# Tuning a minibinder against a response regulator receiver protein

Target sequence: MNKTEILVVGRHEQILETVVRLINNNPEWHGVGALTNAEAIQLFNHEVFDLVLLSSGIDKTEENDLRAYFIDHRPNTLIVQHYGGGSGLLTAEIYEALKNKQ

Starting binder sequence: SNQYEEVMELLEEFEDSIKNFPKMVRKSKYPKEIIEIFKDYYDEMVEDFEEMLDEMEEEGDEDAEELREYLEELKNMFRDILRELQ

In silico complex, binder last:
């Protein structure tokens, strides 16, 4: 069984590490993190992700740039944007996005 | 840059997550699953905070007591929230 591949883009190293750890605790999920747009784009180009999670630490211009890039290159990419309210909600948001996709 | 500011920022993030969690549950099609997922996050964060605070105390950082009080307030808040979400 292949795991769901998840890219998490954030700006706060320790918060990102916690979120990625929580994702990887789920045996059905595999997560990797990126702290910069360049890193996120590089990962996105070299791996196929089922879902990209954009955390609240990314400013609006950077967020729009990343979203445009991901959609232009793989239009069917599921992009979940965390609008704030704490990074602890992120894994629940991933769960709902994946369930709603199916 | 110092240990206090780093832990305080994480506690504020934790508080935001706890305060916004009930709204997510009430709007969710999967409230039981969302509660279990968040409880896993909560448990891991509490363990991480306890470790960071223990390290601060071992180093003699007097700010650890204030931060521990904040953590205990958040634990109480989460307990109350779970009771309401039954």
């Amino acid at each position: 069984m292949n795991k769901t591949e998840i890219l998490v883009v954030g700006r706060h190293e320790q918060i990102l590490e916690t979120v990625v750890r929580l994702i990887n605790n789920n045996p059905e999920w595999h997560g990797v993190g990126a702290l910069t747009n360049a890193e996120a784009i590089q990962l996105f180009n070299h791996e196929v992700f089922d879902l990209v999670l954009l955390s609240s630490g990314i400013d609006k211009t950077e967020e729009n740039d990343l979203r445009a890039y991901f959609i232009d290159h793989r239009p069917n990419t599921l992009i979940v944007q965390h609008y704030g309210g704490g990074s602890g909600l992120l894994t629940a948001e991933i769960y709902e996005a994946l369930k709603n996709k199916q | 840059s110092n240990q206090y500011e780093e832990v305080m920022e994480l506690l504020e993030e934790f508080e935001d997550s706890i305060k916004n969690f009930p709204k997510m549950v009430r709007k969710s099609k999967y409230p039981k699953e969302i509660i279990e997922i968040f409880k896993d996050y909560y448990d891991e964060m509490v363990e991480d905070f306890e470790e960071m605070l223990d390290e601060m105390e071992e180093e003699g950082d007097e700010d650890a007591e204030e931060l521990r009080e904040y953590l205990e307030e958040l634990k109480n808040m989460f307990r109350d929230i779970l009771r309401e979400l039954q």

The target is a response regulator receiver protein, possibly a single domain of it. The site comprises two helical stretches, around Gln14 to Leu22 and Ser87 to Lys99, with a Gly85–Gly86 loop leading into the second. The 86-residue binder covers it with helix 1, helix 2 and their connecting loop.

All structures and binding outcomes here are computational predictions, with no measurements behind them. Mutations always refer to the binder, and each variant is built from the current lead, the best design so far.

## 1. Met24Tyr

Problem: Is the Met24Tyr variant predicted to bind more tightly than the starting design?

Solution: No, about as tightly. On helix 1, tyrosine keeps methionine's contacts with target Leu89, Ala92 and Glu93 and adds a hydrogen bond to Glu96. That bond may merely replace one with water. The mutation is not kept.

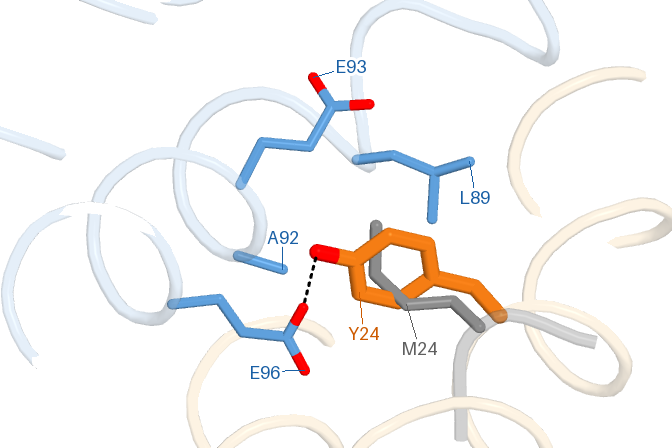
Met24Tyr, with the old side chain gray, the new one orange, and target Leu89, Ala92, Glu93 and Glu96 blue. Here and below, any dashes link polar atoms that lie close in one sampled model; a bond that most other predictions lack is treated as absent in the text.

## 2. Glu6Asn+Glu9Asn+Met45Leu+Asp48Trp

Problem: Is this combination's predicted effect on affinity positive, negative or null?

Solution: Negative. On helix 2, Trp48 trades a salt bridge with target Arg21 for packing and a hydrogen bond with Gln14, while binder Leu45 settles against target Thr18. Neither helix 1 asparagine makes a lasting contact. The lost charge pair is a plausible cause, though it is not isolated.

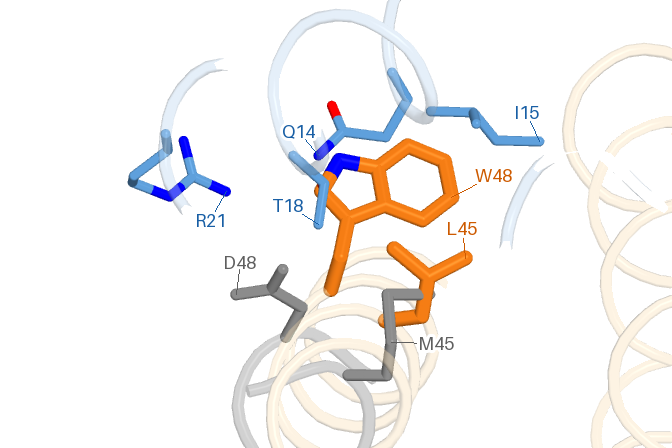
Asp48Trp and Met45Leu beside target Gln14, Thr18 and Arg21.

## 3. Leu10Gly

Problem: State whether Leu10Gly is favourable or unfavourable for modelled binding.

Solution: Unfavourable. Leucine on helix 1 rests against target Gln14 and Ile15, whereas glycine only grazes His12. Removing the side chain sacrifices that packing and may also loosen the helix.

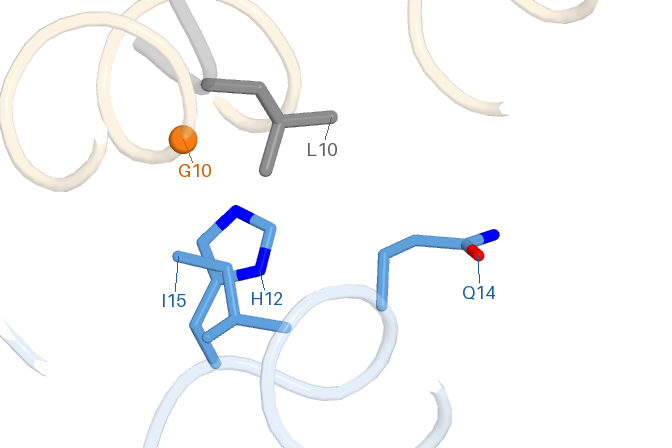
Leu10Gly beside target His12, Gln14 and Ile15.

## 4. Tyr30Asn

Problem: Does Tyr30Asn improve the predicted affinity?

Solution: No, it drops. The loop tyrosine lies against target Tyr95 and Lys99. Asparagine keeps the first contact and hydrogen-bonds to target Glu96, but loses Lys99, suggesting that a broad ring is worth more here than an extra polar bond.

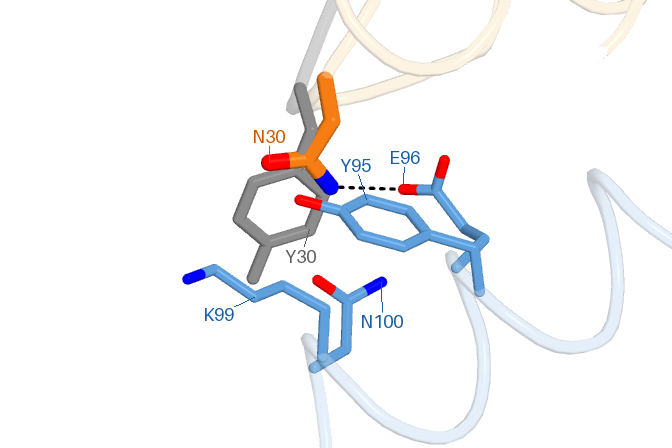
Tyr30Asn beside target Tyr95, Glu96 and Lys99.

## 5. Ile37Met

Problem: Does Ile37Met leave predicted binding better or worse than the current lead's?

Solution: Better. Isoleucine on helix 2 touches target Thr91, Ala92 and Tyr95. Methionine gives up the first two in this model but reaches target Trp29, probably because its unbranched chain extends farther. This variant becomes the current lead.

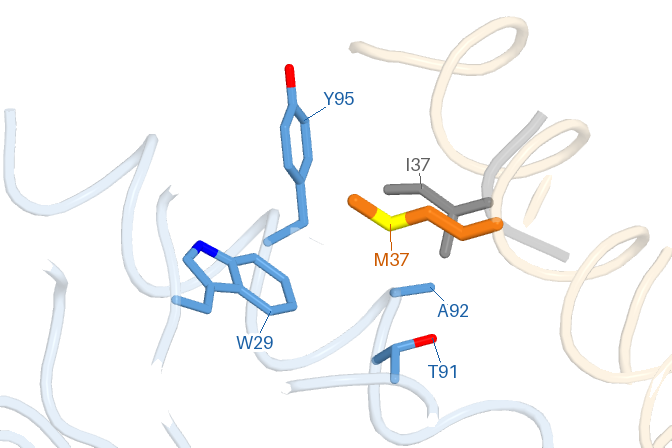
Ile37Met beside target Trp29, Thr91, Ala92 and Tyr95.

## 6. Leu10Val+Glu44Trp+Met45Asn+Met52Tyr

Problem: Is this variant expected to bind more tightly than the current lead?

Solution: No, far less tightly. Val10 loses leucine's contacts with target His12 and Ile15. On helix 2, Trp44 forfeits a salt bridge to target Arg21, Asn45 scarcely reaches target Thr18, and Tyr52 finds no stable partner. These losses probably add up.

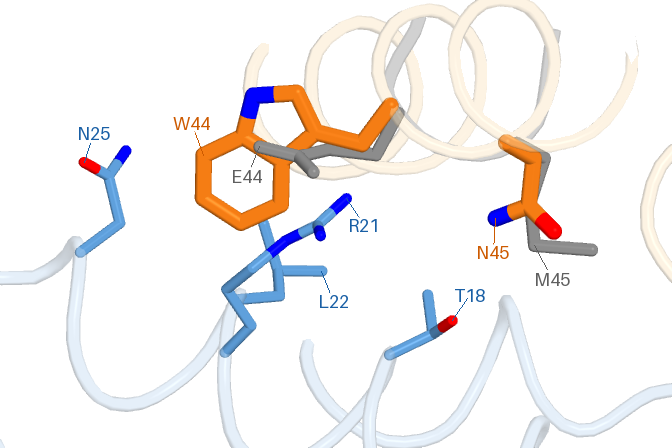
Glu44Trp and Met45Asn beside target Thr18, Arg21, Leu22 and Asn25.

## 7. Glu13Tyr+Ser17Tyr+Met24Lys+Ile34Val

Problem: Is the computed effect of these mutations on affinity positive, negative or null?

Solution: Strongly negative. The variant cannot be placed reliably on the target, so its contacts are unknown. Binder Glu13 and Ser17 normally hydrogen-bond to the target backbone at Ser87 and Gly88, and binder Met24 and Ile34 cover target Ala92. Disturbing either patch could be responsible.

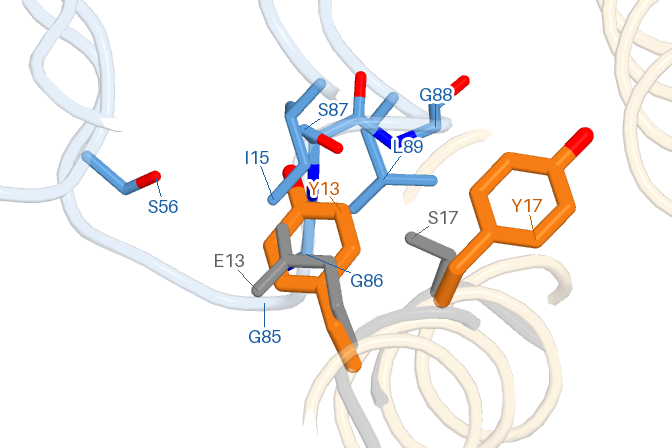
Glu13Tyr and Ser17Tyr, overlaid on the earlier design's pose, near target Ile15 and Gly85 to Leu89.

## 8. Phe21Tyr+Tyr30Glu+Glu33Val+Ile34Phe

Problem: State whether this set is favourable or unfavourable for predicted binding.

Solution: Very unfavourable. On helix 1, Tyr21 loses target Leu89. On helix 2, Phe34 moves onto that leucine and Val33 still touches target Tyr95. Binder Met24 loses target Ala92 and Glu93, perhaps through crowding. A new salt bridge from Glu30 to target Lys99 does not rescue the set.

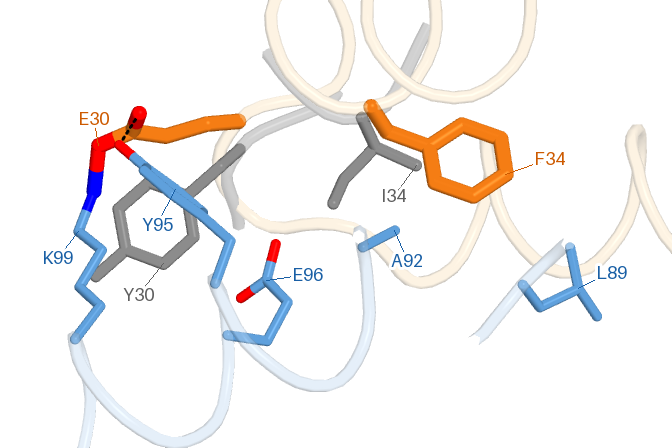
Tyr30Glu and Ile34Phe beside target Leu89, Ala92, Tyr95 and Lys99.

## 9. Glu13Asp

Problem: Would you expect Glu13Asp to improve affinity?

Solution: Yes, predicted affinity improves. Aspartate on helix 1 keeps the hydrogen bonds to the backbone and side chain of target Ser87, while shedding contact with Gly86. No new contact explains the gain, though a shorter side chain may cost less to immobilise. Asp13 joins the current lead.

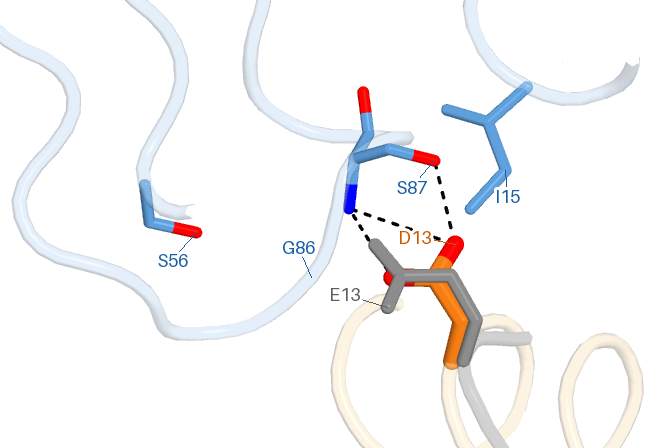
Glu13Asp beside target Ile15, Gly86 and Ser87.

## 10. Asn20Ala

Problem: Is modelled binding better or worse with Asn20Ala?

Solution: Neither; it looks about equal. Alanine on helix 1 still touches target Gly85 but cannot hydrogen-bond to its backbone, so that bond seems dispensable. The current lead keeps Asn20.

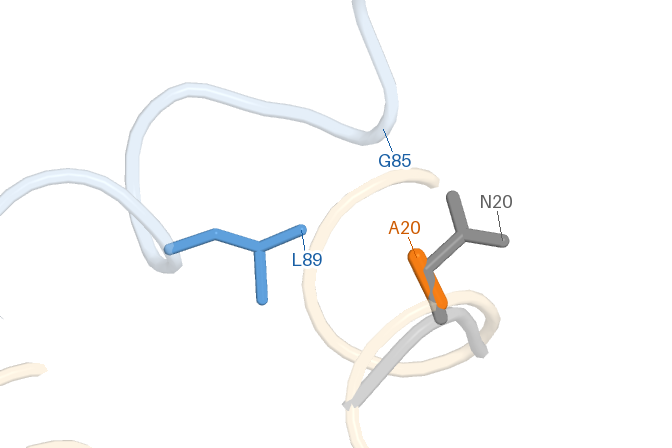
Asn20Ala beside target Gly85 and Leu89.

## 11. Asp48Glu

Problem: Is the Asp48Glu variant predicted to bind more tightly than the current lead?

Solution: No, about as tightly. The longer acid preserves the salt bridge to target Arg21 and adds a hydrogen bond to Thr18, with no evident benefit. Binder Asp48 stays.

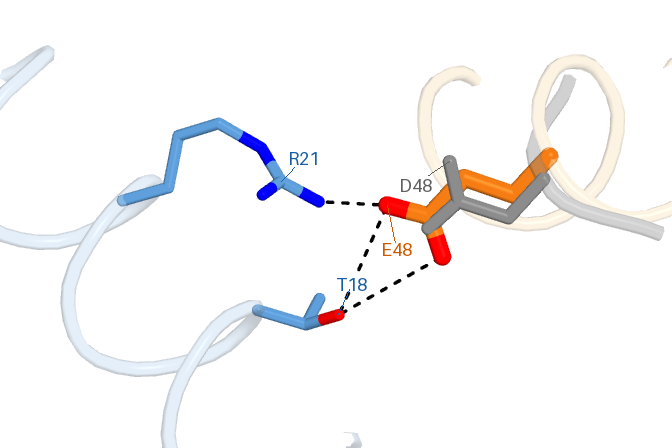
Asp48Glu beside target Thr18 and Arg21.

## 12. Met24Trp

Problem: Is the predicted effect of Met24Trp on affinity positive, negative or null?

Solution: Negative. Tryptophan gains target Glu96 but loses Ala92, which both methionine and tyrosine reach. Its double ring may be too wide to settle against this helix.

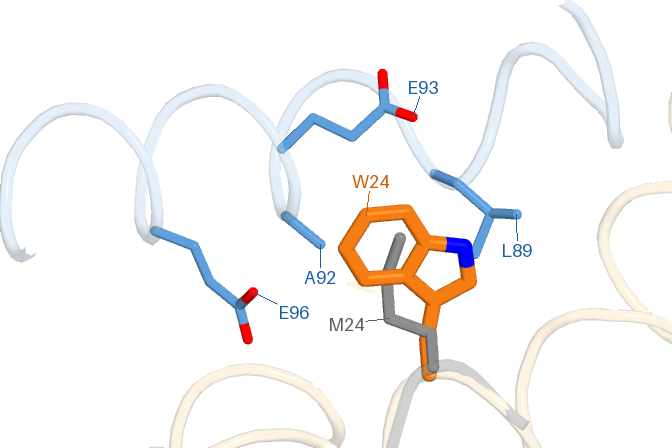
Met24Trp beside target Leu89, Ala92, Glu93 and Glu96.

## 13. Asp16Ser+Ser17Trp+Met24Tyr+Tyr41Trp

Problem: State whether this combination is favourable or unfavourable for computed binding.

Solution: Favourable. Trp17 loses serine's backbone bond to target Ser87 but keeps the one to Gly88 and spreads over Gly86, Gly88 and Leu89. Glycines leave the backbone exposed, which can suit a flat ring. On helix 2, Trp41 adds target Thr18, Val19 and Ser87 to tyrosine's contacts with Leu22 and Gly88.

Binder Tyr24 again bonds to target Glu96, while position 16 on helix 1 remains peripheral. This variant alone cannot apportion the credit, and all four mutations enter the current lead.

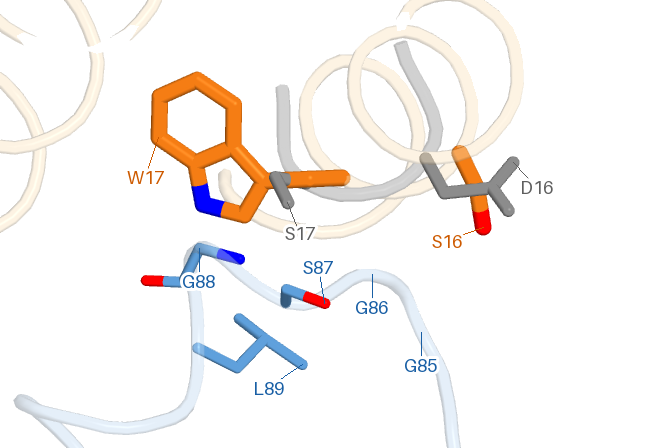
Ser17Trp and Asp16Ser beside target Gly85 to Leu89.

## 14. Trp17Thr

Problem: Does Trp17Thr improve the modelled affinity?

Solution: No, it drops. Threonine bonds to the target backbone at Ser87 and Gly88 but no longer covers Gly86 or Leu89. Binder Trp41 also loses target Thr18, Val19 and Ser87, suggesting that the two tryptophans work together.

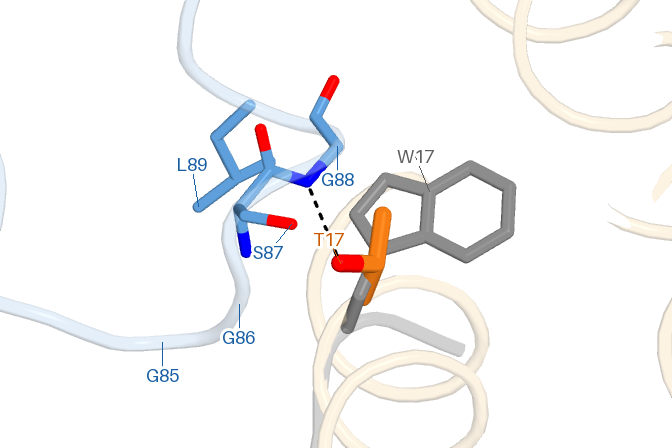
Trp17Thr beside target Gly85 to Leu89.

## 15. Leu10Met

Problem: Does Leu10Met leave predicted binding better or worse?

Solution: Far worse. Methionine keeps target Gln14 and Ile15 but loses His12, and binder Asp48 loses its bond to target Gln14. Leucine's branched shape may seat this end of the binder, although the modest contact changes do not fully explain so large a drop.

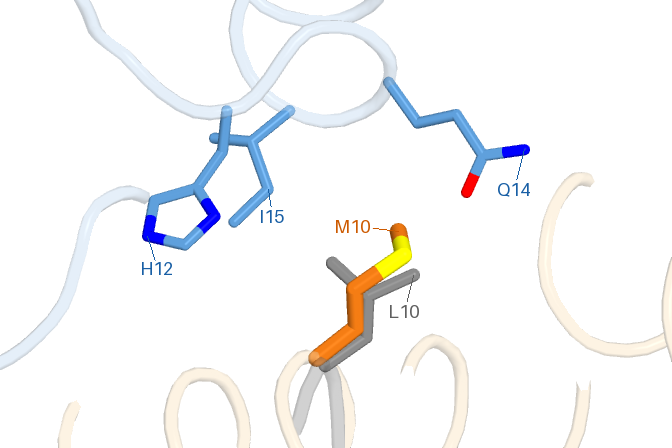
Leu10Met beside target His12, Gln14 and Ile15.

## 16. Trp17Ser+Met37Ile+Glu44Asp+Asp48Glu

Problem: Is this variant expected to bind more tightly than the current lead?

Solution: No, far less tightly. Ser17 gives up packing against target Gly88 and Leu89, and Ile37 no longer reaches target Trp29. Both acids still pair with target Arg21, but Glu48 lacks aspartate's bonds to target Gln14 and Thr18. Preserving charge is apparently not enough.

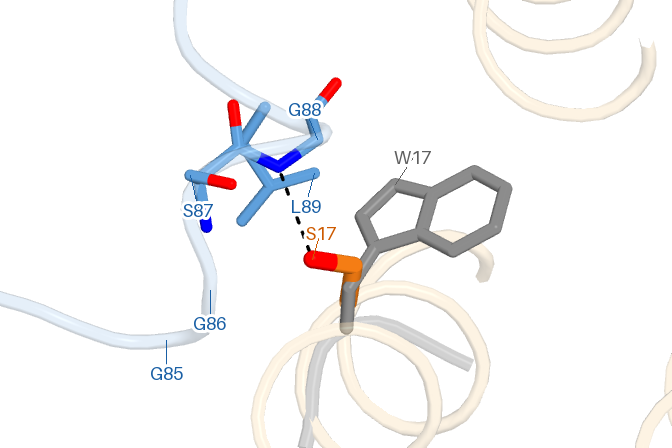
Trp17Ser beside target Gly85 to Leu89.

## 17. Asp48Glu

Problem: On the current lead, is the predicted effect of Asp48Glu on affinity positive, negative or null?

Solution: Strongly negative. Asp48 now engages target Gln14, Thr18 and Arg21, whereas the glutamate variant yields no trustworthy bound structure to inspect. The same mutation is neutral in variant 11, so the remodelled interface may have less room for extra length.

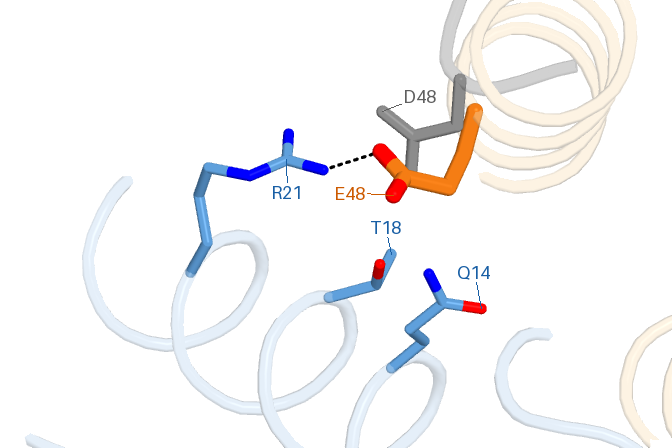
Asp48Glu beside target Gln14, Thr18 and Arg21.

## 18. Phe14Leu+Trp17Ser+Met45Arg+Asn76Asp

Problem: Do these mutations improve the computed affinity?

Solution: No, it drops. Binder positions 14 (helix 1) and 76 (helix 3) have no persistent target contact before or after, and Arg45 touches target Thr18 as methionine does. Losing tryptophan's cover of target Gly88 and Leu89 probably contributes, consistent with variant 14. The current lead stands.

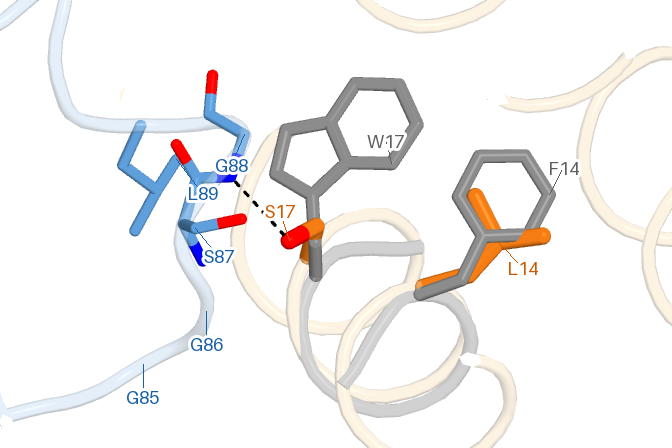
Trp17Ser and Phe14Leu with target Gly85 to Leu89.

## What the target wants

The best design is variant 13, which carries Glu13Asp+Asp16Ser+Ser17Trp+Met24Tyr+Ile37Met+Tyr41Trp. It is predicted to bind far better than the starting design, through a confidently modelled interface.

Final binder sequence: SNQYEEVMELLEDFESWIKNFPKYVRKSKYPKEIIEMFKDWYDEMVEDFEEMLDEMEEEGDEDAEELREYLEELKNMFRDILRELQ

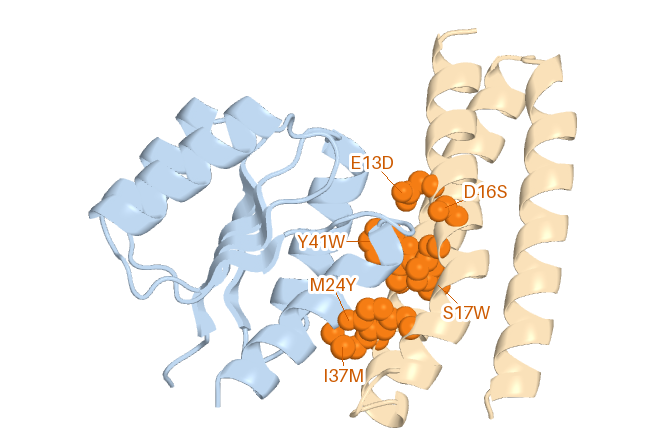
The final complex, with the target pale blue, the binder pale orange and side chains that differ from the start as orange spheres.

Around the target's glycine-rich stretch, the predictions favour broad rings at binder positions 17 and 41, though Trp41 is never tested alone, and a short acid at 13 to bond with target Ser87. Along the target's Ala92 to Lys99 face, they favour methionine at binder position 37, which also reaches target Trp29, tyrosine at 30, and methionine or tyrosine at 24. Against the other helix, they favour leucine at 10 and acids at 44 and 48 facing target Arg21, specifically aspartate at 48 in the final design.

The predictions argue against glycine or methionine at 10, tryptophan at 24, and trading aromatic packing at 17 or 30 for an extra hydrogen bond. They also favour rechecking even conservative mutations whenever the surrounding interface changes.